# Replacements in a minibinder against a Mesorhizobium conjugal transfer regulator

The target is the SMa0974 family conjugal transfer regulator from Mesorhizobium.

Target sequence: MSKYAAEALVTTPDAGRVRERVCARSREYCNHIAVIGTDTLLQIAEGSATLRPTDEGLRFRVEAMSLVTFYAIRTLVQGSLSATDVAFGESVEWRPVEGGSEDDLTSGGEAKFRGDLNL

Starting binder: MEEEEEEEDDEEIKFLIILLKLLKIALFYLLKSSNSEFKEEMLDEIRQAMRAVKRKIARRSKK

Co-folded model of the target and the binder:
């Protein structure tokens, strides 16, 4: 039930190692860390980051109730990735959850609503 | 009674301190980032949030 959510995929053959590095660097900012199946959930303030290893790499999902917390968690994740390997941080592209929902387009909202310029 | 009040205040303060740490590190990484289109707006928002959190911590610490 978050207001803001985005996903990113970091391509790497070593998703498990990258996950452990991000978790270690993020631990002091987490209220709680849980493992749910293949996912590692980092509870950070009133939001969260979920890390899922996949065949292609490490998938991130960031959710928060406020815009500031949402961007702060995204920035923490991206910074932690850069601290592991600069190329990972530079390759992060955050995409909206469920991107391209038709419901977003039904209001005649111009897709060029100035916010679509970012990745 | 006072112990109970202090325990609730401690947990709220702990939560706020972690939030402040998050905002600080996010600010630090954002300042190092070369992505400027988004940067200035987010810097303002993060700094405003940090001030609000610091104020909440101070109020909770002063009964």

Every structure and effect described here comes from a computer prediction of the interface, not from measurement.

## Y29V/E45M

Binder Y29, in helix 1, rests against target T75, L76 and G79, while binder E45, in helix 2, only grazes target V68. Replacing them with valine and methionine is computed to be unfavorable, and the starting design stays. The variant has no reliable placement on the target. Valine may be too short to cover the tyrosine's patch, but either replacement could be responsible.

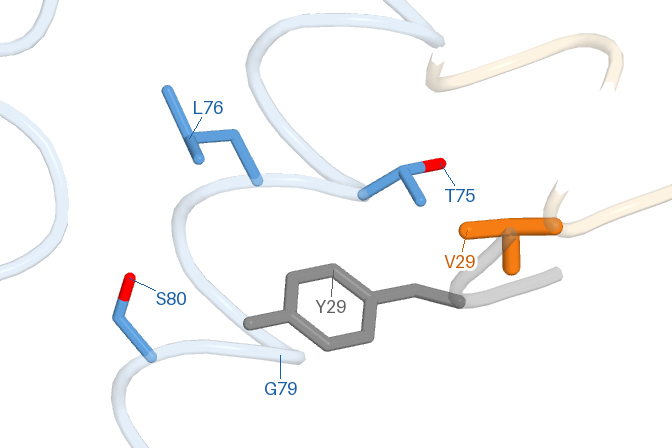
Y29V near target T75, L76 and G79, with the old side chain gray, the new one orange and target residues blue. Dashes in these pictures mark polar contacts in a single prediction; the text goes by what most predictions agree on, which may be fewer bonds.

## F15E/Y29V

Y29V now accompanies a replacement at binder F15, a helix 1 residue lying against target N31, A45 and E46. This variant ranks lower than the starting design and is dropped. Again the pose is too uncertain to read. Two aromatic contacts are given up at once, and a glutamate might also be repelled by target E46.

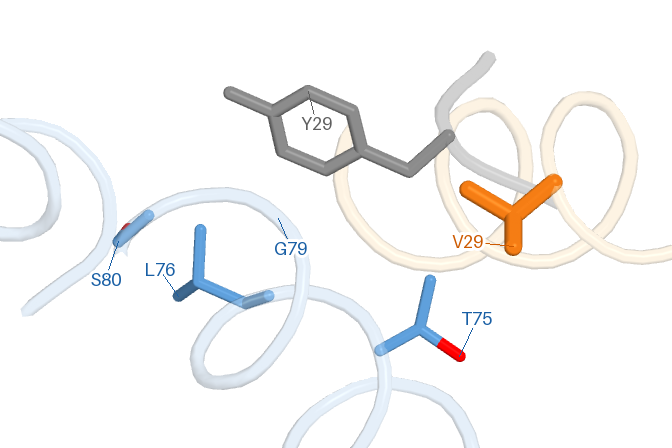
Y29V beside target T75, L76, G79 and S80.

## L19K/L30Y

In helix 1, binder L19 touches target A45 and binder L30 just brushes target T75. With lysine and tyrosine in their places, the predicted effect is strongly positive, and the variant becomes the best design so far.

K19 keeps the A45 contact and adds a salt bridge to target E46. Lysine suits such a spot because its carbon chain can pack while its charged tip reaches an acid. Y30 only skims target Y71 and T75, and binder I25, A26 and Y29 each lose a contact. The salt bridge is the likelier source of the gain, though the two replacements are not separated.

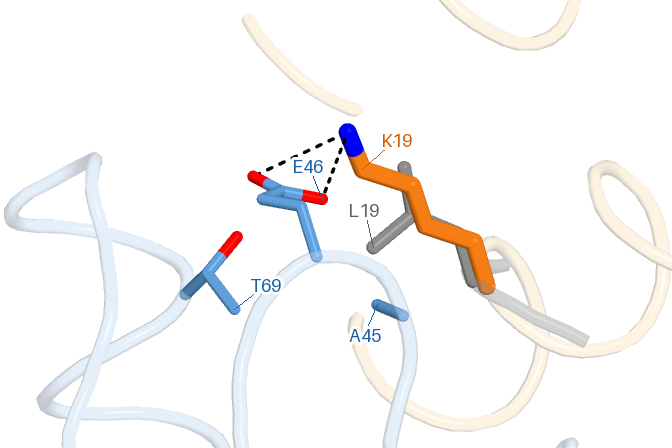
L19K with target A45, E46 and T69.

## I25L

Binder I25, in helix 1, now leans only on the target's Y29. With leucine there, the variant ranks higher and is carried forward.

L25 touches both target Y29 and L76, and binder K21 gains a hydrogen bond to the backbone of target E28. Leucine has the same atoms as isoleucine but branches one carbon farther from the backbone. That shape probably bridges the two target residues more easily, and it also tends to suit helices.

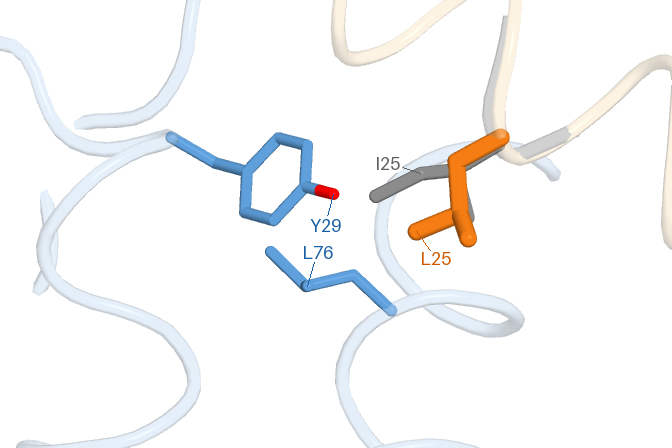
I25L with target Y29 and L76, the old binder laid onto the new pose.

## F38L/A49G

Binder F38, in the loop between the helices, has a marginal contact with target K112, and binder A49, in helix 2, has one with target V68. The pair of replacements is computed to be highly unfavorable and is not kept. Neither new residue touches the target consistently. Such faint contacts hardly explain the drop; glycine's flexibility may instead destabilize helix 2.

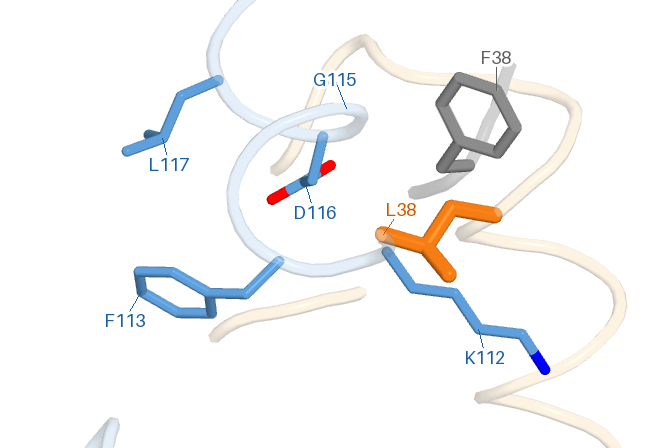
F38L near target K112, F113, D116 and L117.

## K21I/E41T

Binder K21, in helix 1, lies on target Y29 and hydrogen-bonds to the backbone of target E28. Binder E41, in helix 2, has no lasting contact. The variant ranks far lower than the best design so far.

I21 still meets target Y29, but its side chain cannot donate a hydrogen bond, and T41 stays clear of the target. The lost bond may matter, as may placing two residues that branch close to the backbone in helices.

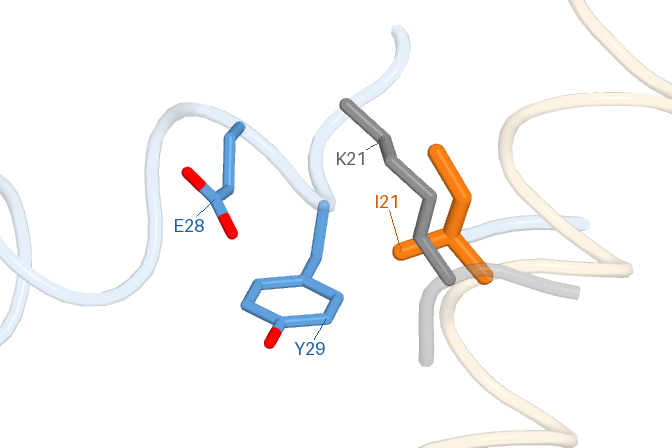
K21I next to target E28 and Y29.

## L25F/I46R

Binder L25 spans target Y29 and L76, while binder I46, in helix 2, sits at the fringe of target V68. The predicted effect of phenylalanine and arginine here is large and negative, so both are discarded.

F25 adds a contact with target T75, R46 grazes target V68 and Y71, and binder K21 loses its hydrogen bond. The ring may push helix 1 out of position, or the charge at 46 may disturb packing.

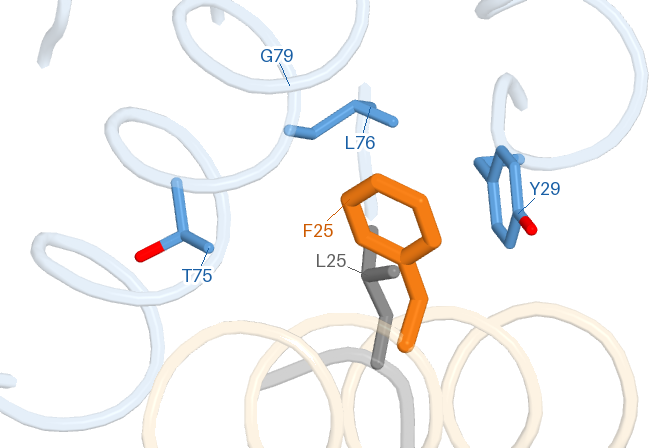
L25F among target Y29, T75, L76 and G79.

## L25F/I46K

The same two binder residues, L25 on target Y29 and L76 and I46 near target V68, now become phenylalanine and lysine. This variant also ranks much lower and is set aside.

F25 again reaches target T75, and K46 makes no consistent contact. Binder K19, A26 and F38 even gain packing, so more contacts need not mean a better design. No loss of the K21 hydrogen bond appears this time, so that cannot explain both results. The shared ring and the shared positive charge both remain suspects.

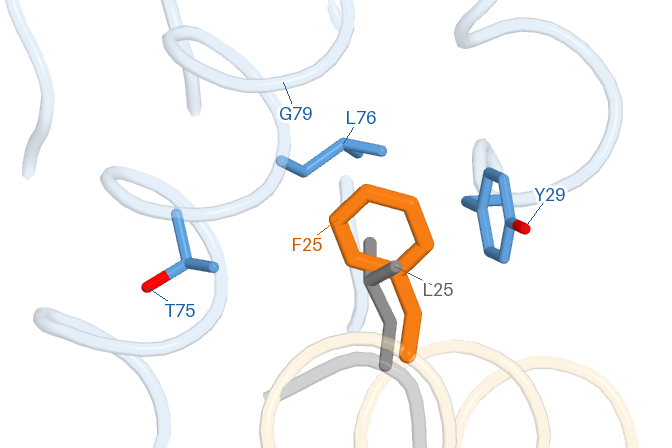
L25F with target Y29, T75, L76 and G79.

## L25P/E45N

Proline replaces binder L25, the link between target Y29 and L76, and asparagine replaces binder E45, which now rests on target V68. The result is computed to be very unfavorable, leaving the best design so far unchanged.

P25 keeps only target Y29, while N45 still meets V68. Proline lacks the backbone hydrogen that a helix needs, so it likely distorts helix 1, although asparagine is also a poor helix former.

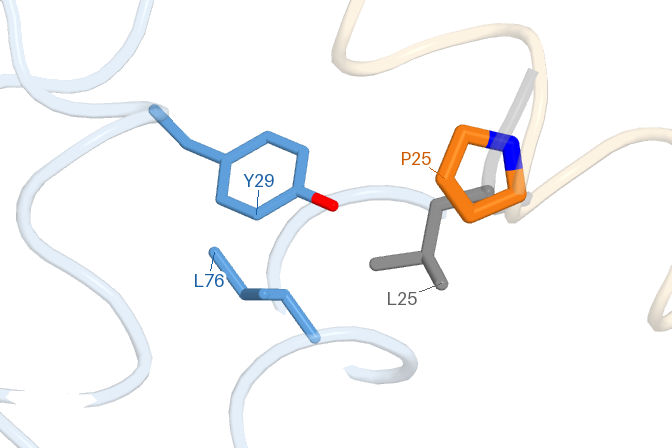
L25P facing target Y29 and L76.

## E45F/A49V

Binder E45 and A49 lie one turn apart in helix 2, the first against target V68 and the second barely reaching it. Making both larger and more hydrophobic has a strongly negative predicted effect, and neither replacement is kept. No dependable pose emerges, so crowding around V68 is only a guess.

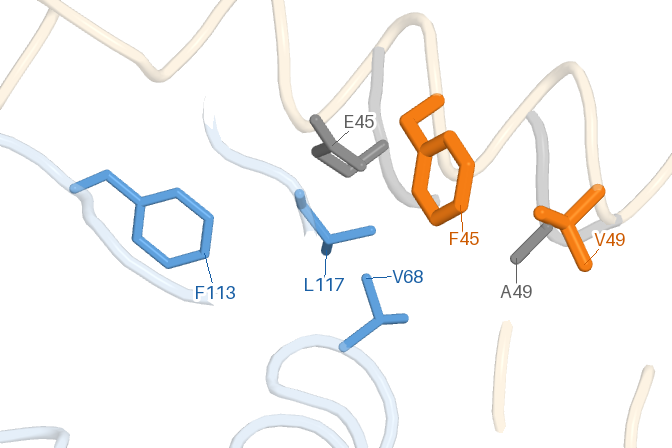
E45F and A49V near target V68, F113 and L117.

## F15I

In the best design so far, binder F15 covers target N31 and A45. The isoleucine variant ranks about the same, and phenylalanine stays. I15 touches only N31, while binder K21 gains packing against target E28. Position 15 apparently needs no ring when another hydrophobic side chain is supplied.

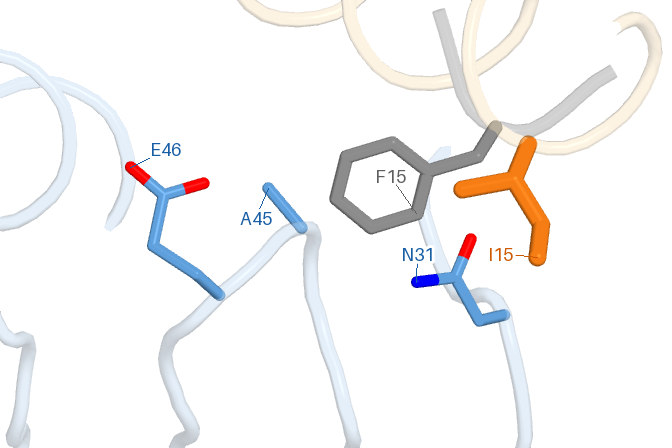
F15I beside target N31, A45 and E46.

## L22M

Binder L22, in helix 1, nestles among target Y29, I44, A72 and L76. Methionine here ranks far lower and is not adopted.

M22 keeps I44 and A72 and picks up target A45, but loses target Y29 and L76. Binder K21 also loses its hydrogen bond. Since this is the only replacement, the site evidently asks for more than hydrophobicity: leucine's compact fork probably fits it better than a flexible, unbranched chain.

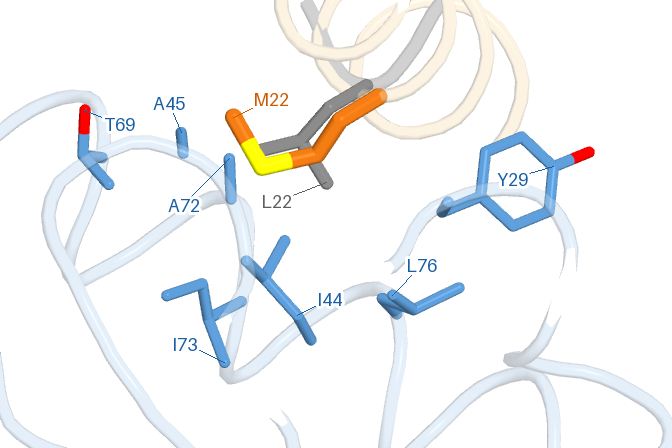
L22M surrounded by target Y29, I44, A45, A72 and L76.

## Y29Q/A49Q

Binder Y29 now rests on target T75 alone, and binder A49 lightly brushes target V68. Glutamine at both positions is computed to be highly unfavorable, so the originals remain.

Q29 still touches T75, and Q49 packs against V68. Binder M42 shifts from target Y71 to L67 and V68, while binder Y30 settles against Y71. The contacts offer no clear cause, though the longer side chain at 49 may displace helix 2.

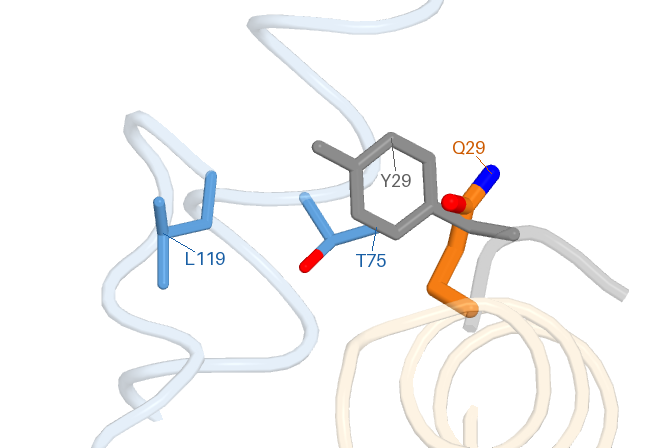
Y29Q near target T75 and L119.

## F38G/I46L

Binder F38 in the loop and I46 in helix 2 make only glancing contacts, with target K112 and V68 respectively. With glycine and leucine, the predicted effect is positive, and this variant becomes the best design so far.

G38 has no persistent target contact, L46 still grazes V68, and binder K19 gains packing against target E46. These small shifts do not readily explain the gain. Glycine may ease the turn, or leucine may steady the helix. Because the ring at 38 proves dispensable here, the earlier F38L/A49G drop more plausibly traces to A49G.

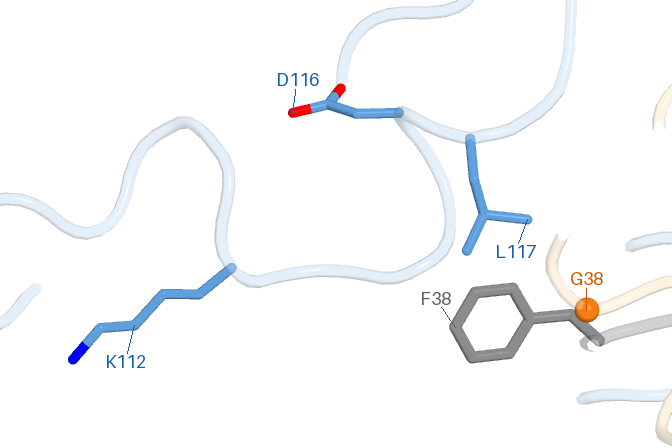
F38G near target K112, D116 and L117.

## S34P

Binder S34 sits in the loop and has no regular contact with the target. With proline there, the predicted effect is neutral, and serine is retained. P34 does not engage the target either. A loop away from the interface can presumably absorb a rigid residue more easily than a helix can.

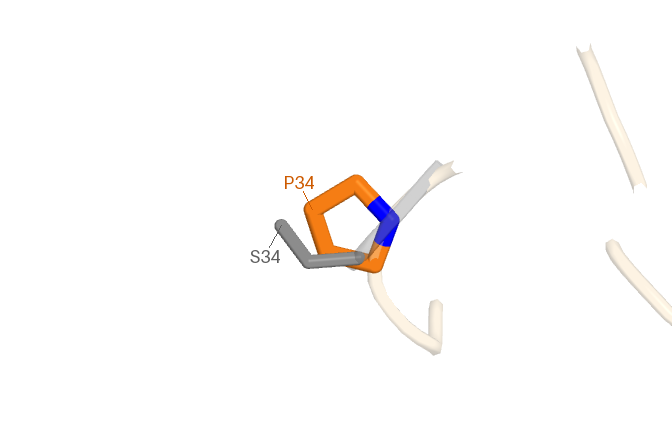
S34P, with no target residue close enough to be drawn.

## K21R/L22F

Binder K21 now forms both a backbone hydrogen bond and a salt bridge with target E28, and lies on target Y29. Its neighbor L22 contacts target I44, A72 and L76. Enlarging both is computed to be strongly unfavorable, and the variant is dropped.

R21 keeps the hydrogen bond and packs on target E28 and Y29, but lacks the salt bridge. F22 spreads onto target Y29, A45 and I73 as well, and binder M42 gains target V68. However, binder F15 and K19 lose their packing on target E46. The ring may overfill its site and shift the helix, though arginine could share the blame.

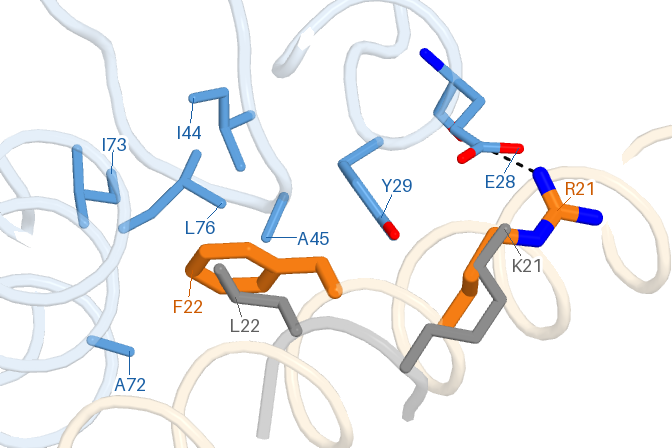
L22F and K21R with target E28, Y29, I44, A72, I73 and L76.

## K19H

Binder K19 lies along target A45 and E46 and forms a salt bridge with the latter. The histidine variant ranks lower, so lysine stays.

H19 touches only A45, and binder F15 loses its hold on target A45 and E46. Histidine is shorter than lysine and mostly uncharged at neutral pH. This single replacement supports the inference that the salt bridge contributed to the L19K/L30Y gain.

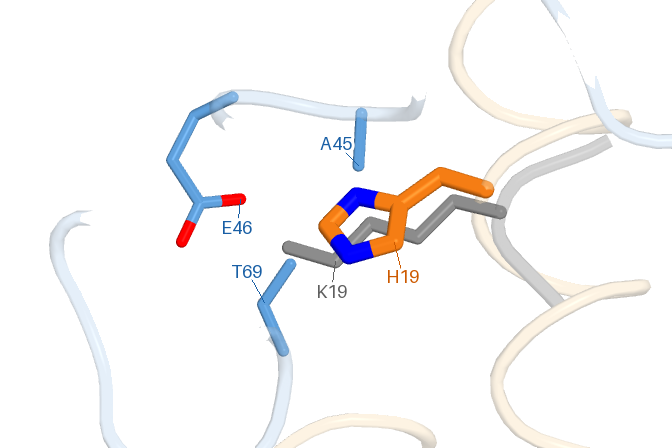
K19H beside target A45, E46 and T69.

## The resulting design

The best design overall carries L19K/I25L/L30Y/F38G/I46L. It ranks far higher than the starting design, and its interface is predicted with confidence.

Final binder: MEEEEEEEDDEEIKFLIIKLKLLKLALFYYLKSSNSEGKEEMLDELRQAMRAVKRKIARRSKK

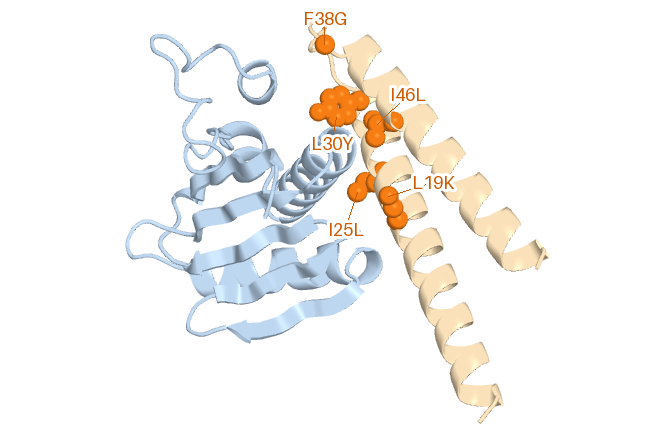
The whole final complex, with the target pale blue, the binder pale orange and side chains that differ from the start as orange spheres.

## What this target wants from a binder

The predictions favor a hydrophobic stripe along binder helix 1. Leucine at 22 fits among target I44, A72 and L76, and leucine at 25 joins target Y29 to L76. Binder I18, A26 and Y29 extend the stripe over target Y29, A72 and T75. Position 15, beside target N31, accepts phenylalanine or isoleucine.

Next to this stripe, the predictions favor long, positively charged side chains: binder K19 for target E46 and binder K21 for target E28. Helix 2 contributes less, with M42 on target Y71 and E45 on target V68. The binder loop tolerates proline at 34 and, alongside L46, glycine at 38.

The clearest replacements to avoid are methionine at binder 22 and histidine at 19, each tested alone. Evidence from pairs also warns against rings at 22 or 25, proline or glycine within the helices, positive charge at 46, and replacing binder K21, Y29, E45 or A49. Overall, the predictions favor well-fitted leucines and well-placed charges over added bulk.